Reshaping a nanobody against RecF

Target, the DNA replication and repair protein RecF from Pseudoalteromonas atlantica: MKLDSVQIRNLRNLQHVTFKPSHGVNFILGINGSGKSSILEAIHYLGFGRSFRTSKHKNVIQNEQESFTVFCECLEDSTTQRLGLSRSINDTVSVSINGIKGNKVSDLVSLLPVQIFTPQSSDILLGAPKLRRKYIDWCLFHVEHSFLTCSNAYSRLLKHNNALCRKQQVGYANPQRVYWTDLLAQYGSELTEFRNAMMTRLIPLITSNLAQFLPEFCVEISYYRGWEKGLELNEALTKSADRDYKNGYISVGPHKADVRFKISGKPAQEVLSRGQLRMLVAALQLATTQCLMSYTQKTCIFLLDDVGAELDAAKREVFIDRLLESNTQLFVTAIEEHQLEFIDKYQNKKMFHVEHGQVREES

Starting nanobody: EVQLVESGGGLVQPGRSLTLSCAASGFTFSEYDYSWYRQAPGKQRELVAFIYGGSTLYADSVKGRFTISRDNAKNSIYLQMNSLRPEDTALYYCAAETVDWFSGTESTDYWGQGTQVTVSS

Predicted complex (target, then binder):
């Protein structure tokens, strides 16, 4: 889906903002503190149910207000969809889909695939394996109908099996523990099959994108499934059982999975400069956008926060061009107009100026 | 304030049925997954049933006899217990948890006070 209109109420310094973006690329200019990142945060909230800037929803609500609201109209197959999200101080979330309330956040975010590239996006590479698992799982969530159900079942079973390990650690055996461990293995194996298939699709796309963004490096990409080769998951769980009982947690399975990036046998994050790490992240996010388009024909909404600080001029243009080739609707923030000197080549574009929480379209 | 309040427990004869209810308030009901747990005297608390999205999981000991369900309009979770046995005697707890819908690895647990089910002749 592509956004036809956006309304934002009481989100940070945005009291009441309405604008109609281009289906192509939207450039958002403003000084720091003007509200340009808050516009991206609003759109991000529709696609994730949470902020990319804070874990605390109260920090997103405008001072002295009880809630914020983001509303949009979207075009899908010539049909207009109306989507809204509101979140209150007391953490009440309201989701509206075509005027119908009581929807889950997951119902909303499944309709509106959103990705974001920020100064913190290098955390995919520098951070814990959980961030790399979330990278794969974002793509699975939008591509694989059964993924969410499987992932939720595995998480619940993992929590239960961890609790059984802690009880066994203090001498309290559950007579049904083999039953629960077998269910964990069943859902864990299914989750791993989803992730293996997704990595098989993503690696060629990432490799192709790296030829444009980091041609001087050969990046080796591998997936560690979370347990040793040659074993089924139930066998691995049996083999680790005594250790897991002593330690009080399950130590093998897809919750221990990782995506590994190596250059000449070394972790890529130890070889690449910070600017080169940003190129690797750009290649990763372009790959998930390409994968989404190929398998679902869905449009991704892509948010580029502070593009002038994150990418050099030549790489900015290549990244935007490649995203647009994937039928992506772009929202790009910048401080200075000269950071966007290449924009005249884009025919389907709009420029917006943000000042003091107000948005003006340039004609 | 978050609350989960169980009801519907009581004394029943073996082979009979009970329906437990759990009323939830103080949070967005649709954003949570729900479970029933039970704890018999001198035993550890055990998972009985779990409902997540449109799917359910059951402990082996209650499969085919118990059914978990939810009513989003009433902010309520139910446990239908059929063909009750003396070994089903326990304090039954309702629990709510958030799940990270991308990875499902993080949750916050809320617990009810429990409702007693006693199965005896």
């Amino acid at each position: 889906m592509k956004l036809d209109s956006v309304q934002i109420r009481n989100l940070r310094n945005l009291q009441h903002v309405t604008f109609k973006p281009s289906h192509g690329v939207n450039f958002i200019l403003g000084i720091n503190g003007s509200g340009k990142s808050s516009i991206l945060e609003a759109i991000h909230y529709l696609g994730f149910g949470r902020s990319f800037r804070t874990s605390k929803h109260k920090n997103v609500i405008q001072n002295e207000q009880e809630s914020f609201t983001v509303f949009c109209e979207c075009l899908e197959d010539s049909t207009t969809q109306r989507l809204g999200l509101s979140r209150s101080i007391n953490d009440t979330v309201s989701v509206s889909i075509n005027g119908i309330k009581g929807n889950k956040v997951s119902d909303l975010v499944s309709l509106l695939p959103v990705q974001i590239f920020t100064p913190q996006s290098s955390d995919i590479l520098l951070g814990a394996p959980k961030l790399r698992r979330k990278y794969i799982d974002w793509c699975l969530f939008h591509v694989e109908h059964s993924f969410l159900t499987c992932s939720n079942a595995y998480s619940r079973l993992l929590k239960h099996n961890n609790a059984l390990c802690r009880k066994q650690q203090v001498g309290y055996a559950n007579p049904q523990r083999v039953y629960w461990t077998d269910l964990l293995a069943q859902y864990g194996s299914e989750l791993t099959e989803f992730r293996n298939a997704m990595m098989t699709r993503l690696i060629p796309l990432i490799t192709s994108n790296l030829a444009q963004f980091l041609p001087e490096f050969c990046v080796e990409i591998s997936y560690y499934r979370g347990w040793e080769k040659g074993l089924e998951l139930n066998e691995a769980l049996t083999k680790s059982a005594d250790r897991d009982y002593k330690n009080g947690y399950i130590s093998v399975g897809p919750h221990k999975a990782d995506v590994r990036f190596k250059i000449s046998g070394k972790p890529a994050q130890e070889v690449l400069s910070r600017g080169q790490l940003r190129m690797l992240v750009a290649a990763l996010q372009l790959a998930t956008t390409q994968c989404l388009m190929s398998y679902t024909q869905k449009t991704c909404i892509f948010l580029l926060d502070d593009v002038g600080a994150e990418l050099d001029a030549a790489k900015r243009e290549v990244f935007i061009d490649r995203l647009l080739e994937s039928n992506t609707q772009l929202f790009v923030t910048a401080i200075e107009e000269h950071q966007l000197e290449f924009i005249d080549k884009y025919q389907n574009k709009k420029m917006f100026h943000v000042e003091h929480g107000q948005v003006r379209e340039e004609s | 304030e978050v609350q989960l309040v169980e009801s519907g427990g009581g004394l029943v004869q073996p082979g009979r049925s009970l329906t437990l209810s759990c009323a939830a308030s103080g949070f967005t009901f649709s954003e949570y997954d729900y479970s029933w747990y039970r704890q018999a005297p001198g035993k550890q608390r055990e998972l009985v049933a779990f409902i997540y999205g449109g799917s359910t999981l059951y402990a082996d000991s209650v499969k085919g006899r118990f059914t978990i369900s939810r009513d989003n309009a009433k902010n309520s979770i139910y446990l239908q217990m059929n063909s009750l046995r003396p070994e089903d005697t326990a304090l039954y707890y309702c629990a709510a948890e958030t799940v990270d819908w991308f990875s499902g690895t993080e949750s916050t647990d809320y617990w009810g006070q429990g409702t007693q089910v006693t199965v005896s002749s």

The site is largely helical. The nanobody's CDR2 and neighbouring framework lie against RecF's R156, H160, W180 and Y187. CDR3 reaches the target's K130, K134 and K159 and an aromatic patch around F48, while CDR1 meets target V93 and V105. Residues are numbered sequentially along each chain, without an antibody scheme, and every swap is in the binder. All structures here, and all gains, losses and neutral effects, are computed rather than measured.

1. Problem: How does F50→M + D100→N + S107→D compare with the starting nanobody? Solution: It ranks slightly lower, so the start remains the current lead. Methionine rests against target R156 as the phenylalanine did. In CDR3, however, the uncharged N100 gives up a salt bridge to target K134, and D107 loses the serine's hydrogen bond to target K159. These losses may outweigh new bonds to R156 from elsewhere in the binder, though the swaps cannot be judged separately.

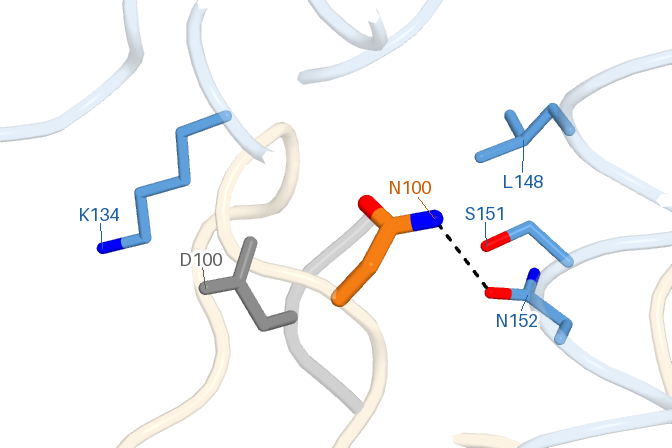
D100→N beside target K134, L148, S151 and N152, with the old side chain gray, the new one orange and target residues blue. Only one of the repeated predictions is pictured each time, with dashes for its possible hydrogen bonds; the discussion ignores those that don't recur across predictions.

2. Problem: What does S30→N + E31→D do in CDR1? Solution: Predicted binding is weaker, and the swaps are dropped. N30 gains a hydrogen bond to the backbone of target G102, D31 keeps the bond to target V105, and both touch target K104. The cost may lie farther away, where binder S35, E97 and F102 lose contacts with target R156, K159 and W138, respectively.

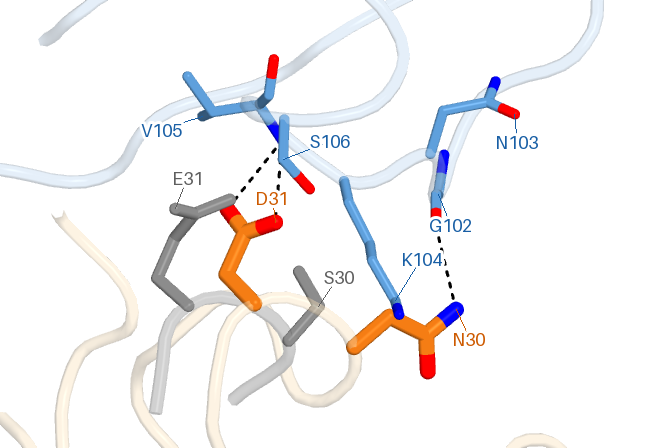
S30→N + E31→D beside the target stretch from G102 to S106.

3. Problem: What follows from E106→V in CDR3? Solution: Predicted affinity increases greatly, and this design becomes the current lead. The glutamate formed a salt bridge with target K130, whereas valine settles against target S155, R156 and K159. Arginine and lysine have long hydrocarbon stems beneath their charges, so a compact, uncharged side chain plausibly fits well here. CDR1 also shifts, leaving target V93 and V105 for G102.

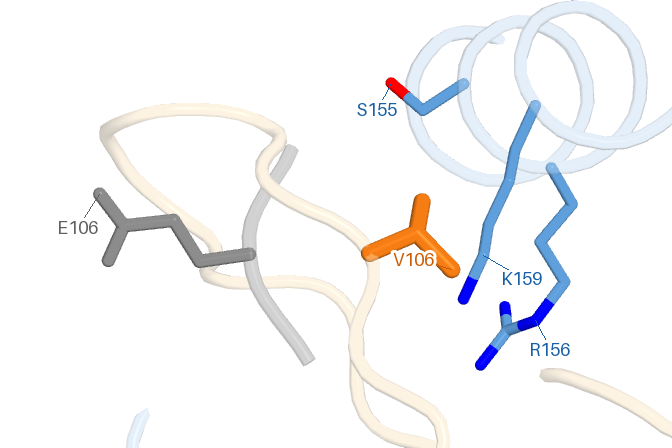
E106→V with target S155, R156 and K159, the old binder laid onto the new pose.

4. Problem: How does F50→L + S103→Q + V106→E fare? Solution: It is a far poorer predicted binder than the current lead. L50 still touches target R156, and Q103 adds hydrogen bonds to target K134 and a contact with R50. Yet E106 finds no lasting partner. Losing the valine's packing is the likeliest cause, since design 3 tests the opposite swap alone.

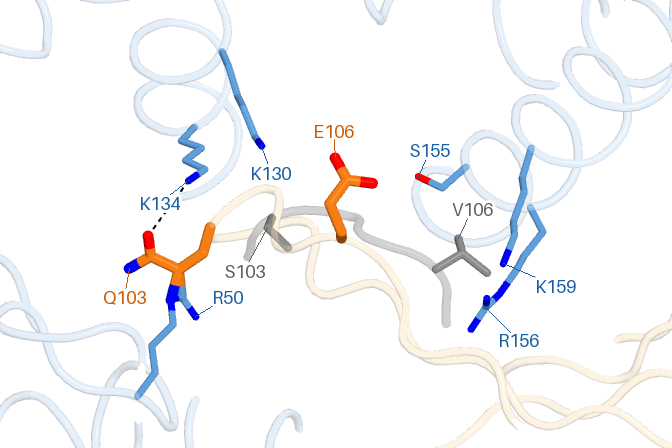
S103→Q + V106→E among target R50, K130, K134, S155, R156 and K159.

5. Problem: What about F50→M + V106→E? Solution: The pair is predicted to be strongly deleterious and is discarded. In the current lead, F50 and V106 both lie against target R156. The altered nanobody cannot be placed reliably on RecF, so there are no new contacts to interpret, although the result agrees with glutamate being unfavorable at binder position 106.

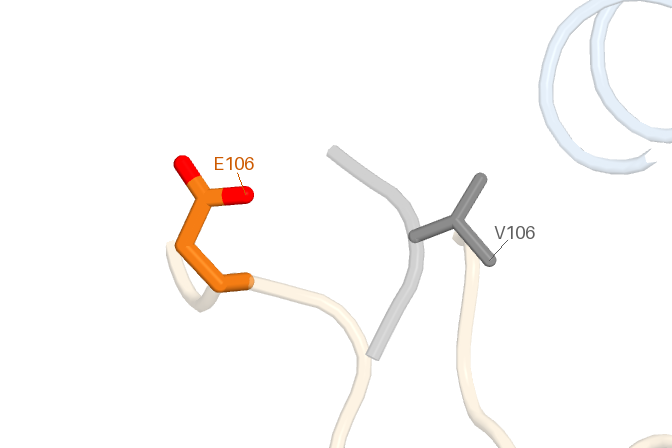
V106→E, the old binder laid onto the new pose, with no target residue near enough to draw.

6. Problem: Does D109→Q in CDR3 change anything? Solution: It ranks about the same, and the current lead stays. Binder D109 paired with target K159 in the starting nanobody, but it has no persistent partner in the current lead, and neither does glutamine. Its charge appears dispensable in this setting.

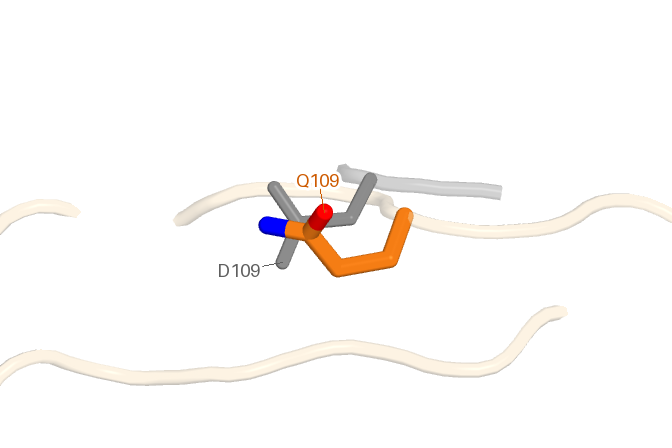
D109→Q, with no target residue near enough to draw.

7. Problem: Where does F27→R + F50→M + V106→E rank? Solution: Far lower, leaving the current lead in place. Binder F27, in CDR1, had no stable contact to lose, and the new complex is too uncertain to show what arginine does. The other two swaps already give a large drop in design 5, so F27→R need not be responsible.

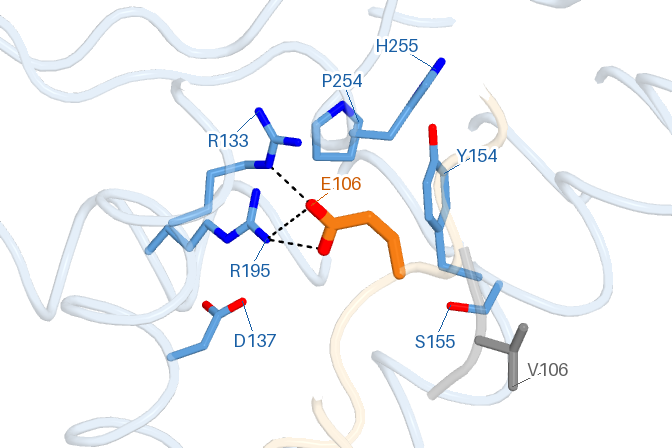
V106→E, the old binder laid onto the new pose, with target residues including R133, D137, Y154 and S155.

8. Problem: What is the effect of S30→N + T105→E? Solution: Predicted binding is slightly stronger, and both swaps enter the current lead. In CDR1, N30 loses the serine's hydrogen bond to the backbone of target G102 and only grazes that loop. In CDR3, T105 brushed target K130, while E105 makes no sustained contact. The contacts do not explain this small gain.

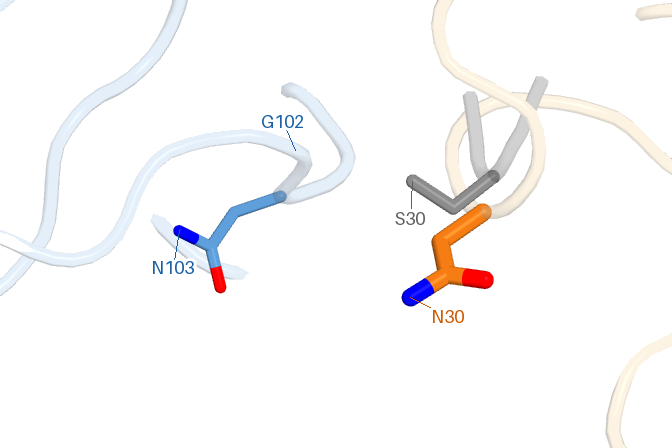
S30→N beside target G102 and N103.

9. Problem: How does F50→W in CDR2 compare? Solution: The swap is predicted to be neutral and is not kept. The larger ring preserves the contact with target R156 and also reaches A153. There seems to be room for tryptophan, but no clear reward for its extra surface.

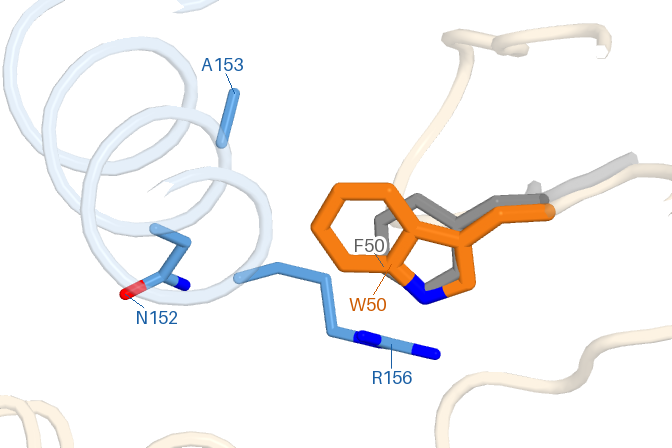
F50→W beside target N152, A153 and R156.

10. Problem: What happens with Y52→E, also in CDR2? Solution: Predicted affinity is essentially unchanged, and tyrosine stays. The tyrosine lies against target T149 and A153 and hydrogen-bonds to Y187. Glutamate instead hydrogen-bonds to target N152 and forms a salt bridge with R156. The two sets of interactions may be worth about the same.

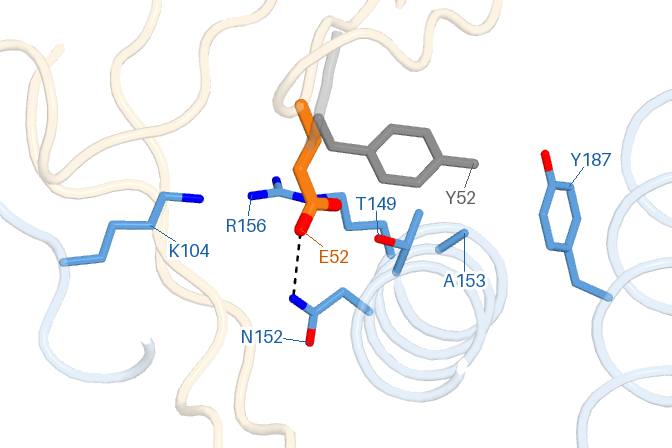
Y52→E among target K104, T149, N152, A153, R156 and Y187.

11. Problem: How does the CDR3 combination V99→I + F102→Y + V106→T fare? Solution: It ranks about level with the current lead and is not adopted. I99 still meets target N152, and Y102 keeps the ring's contacts with target F48, R50 and K134. T106 retains only target S155 among the valine's partners. Threonine is branched like valine, which suggests that a small, uncharged shape matters more here than each individual contact.

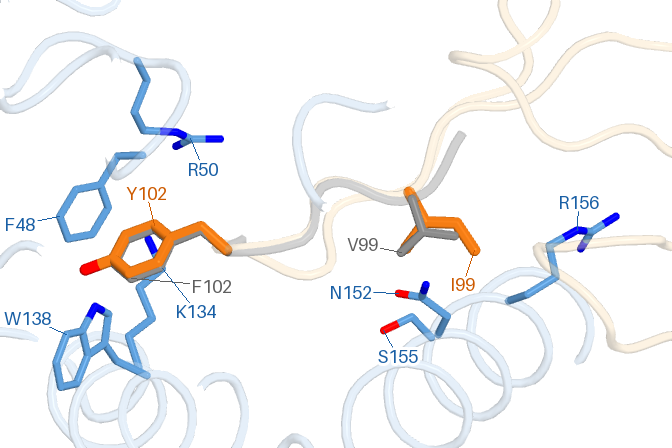
V99→I + F102→Y with target residues including F48, R50, K134, W138 and N152.

12. Problem: What comes of F50→W + V99→I + S103→T? Solution: Predicted binding is about as strong as before, so the current lead stands. W50 and I99 keep their predecessors' partners, target R156 and N152, and T103, like serine, only skims target R50 and K134. Framework L47 loses its packing against target H160 and W180 without an evident net cost.

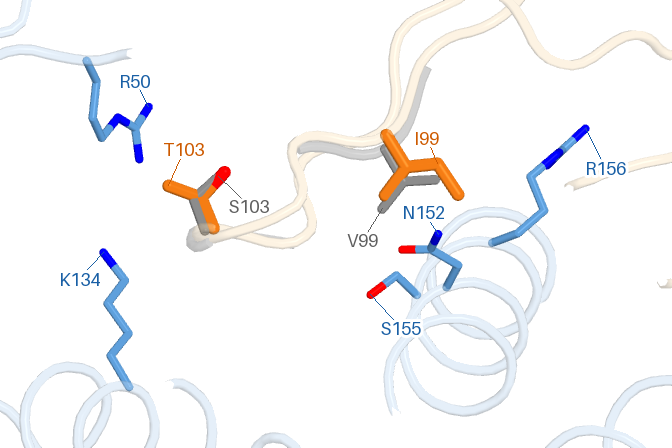
V99→I + S103→T with target R50, K134, N152, S155 and R156.

13. Problem: And G54→D + V99→I + S103→T? Solution: This combination is predicted to be neutral and is set aside. Neither glycine nor aspartate at CDR2 position 54 engages RecF steadily. I99 stays on target N152, and T103 now rests on target K134. That gain may be offset elsewhere, as binder F102 leaves target R50 and binder V106 loses a backbone hydrogen bond to target K159.

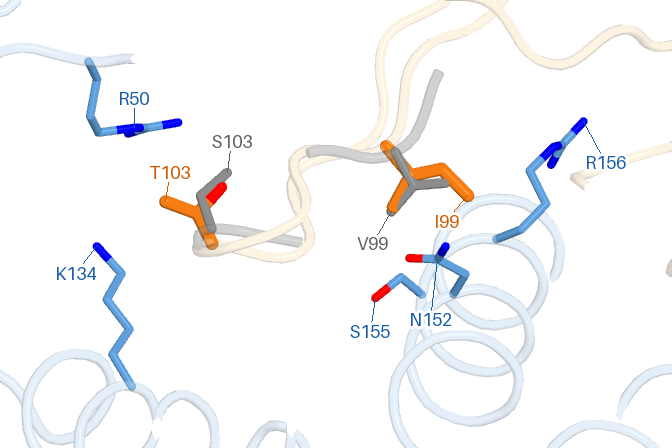
V99→I + S103→T near target R50, K134, N152, S155 and R156.

14. Problem: What does V99→I + S103→T + T108→M do? Solution: It gives a better predicted binder, which becomes the current lead. I99 and T103 touch target N152 and K134, as in design 13. Binder T108 hardly reached target K159, but the longer, flexible methionine lies against it, plausibly along the lysine's stem. The other two swaps appear in neutral designs, so M108 probably makes the difference, though it is never tested alone.

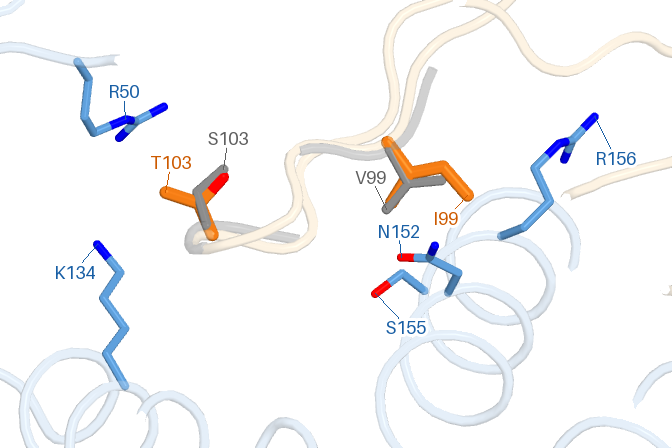
V99→I + S103→T beside target R50, K134, N152, S155 and R156.

15. Problem: How does G104→N in CDR3 compare? Solution: Predicted affinity holds about steady, and glycine stays. The glycine's backbone hydrogen bond to target S155 gives way to an asparagine bond to target S151, apparently an even exchange.

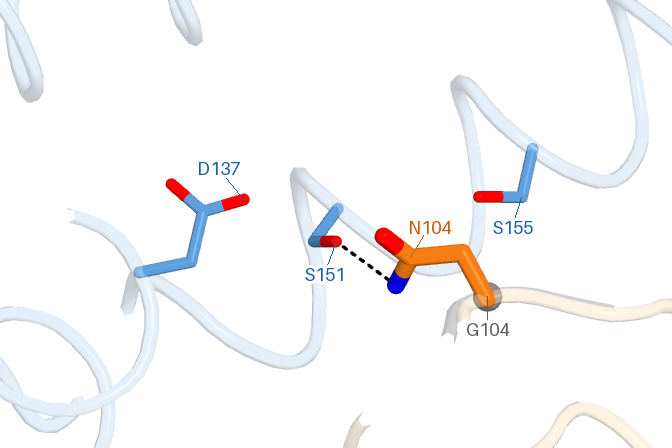
G104→N beside target D137, S151 and S155.

The best overall is design 14, which carries S30→N + V99→I + S103→T + T105→E + E106→V + T108→M. It ranks far higher than the start, and its interface is predicted with confidence.

Final nanobody: EVQLVESGGGLVQPGRSLTLSCAASGFTFNEYDYSWYRQAPGKQRELVAFIYGGSTLYADSVKGRFTISRDNAKNSIYLQMNSLRPEDTALYYCAAETIDWFTGEVSMDYWGQGTQVTVSS

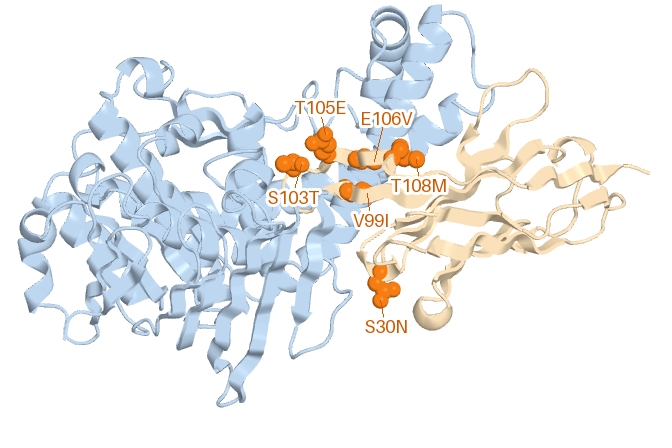
The whole final complex, with RecF pale blue, the nanobody pale orange and side chains that differ from the start as orange spheres.

The predictions favor a CDR3 that lays uncharged side chains against the target helix bearing S155, R156 and K159. Binder position 106 matters most clearly: valine suits it, and threonine appears tolerated. A longer nonpolar residue at binder position 108 probably helps. In the final model, binder W101 and F102 cover the aromatic patch around target F48, while binder D33, E97 and D100 pair with target K104, R156 and R50, respectively. Nonpolar binder L47, L57 and A59 extend the interface across target H160, W180 and Y187.

There is latitude in CDR2, where phenylalanine or tryptophan serves at 50 and tyrosine or glutamate at 52. The predictions argue chiefly against glutamate at binder position 106, despite the basic residues nearby. They also disfavor S30→N + E31→D and, slightly, F50→M + D100→N + S107→D, both tested on the starting nanobody. On this positively charged surface, the clearest predicted gains accompany nonpolar packing against arginine and lysine.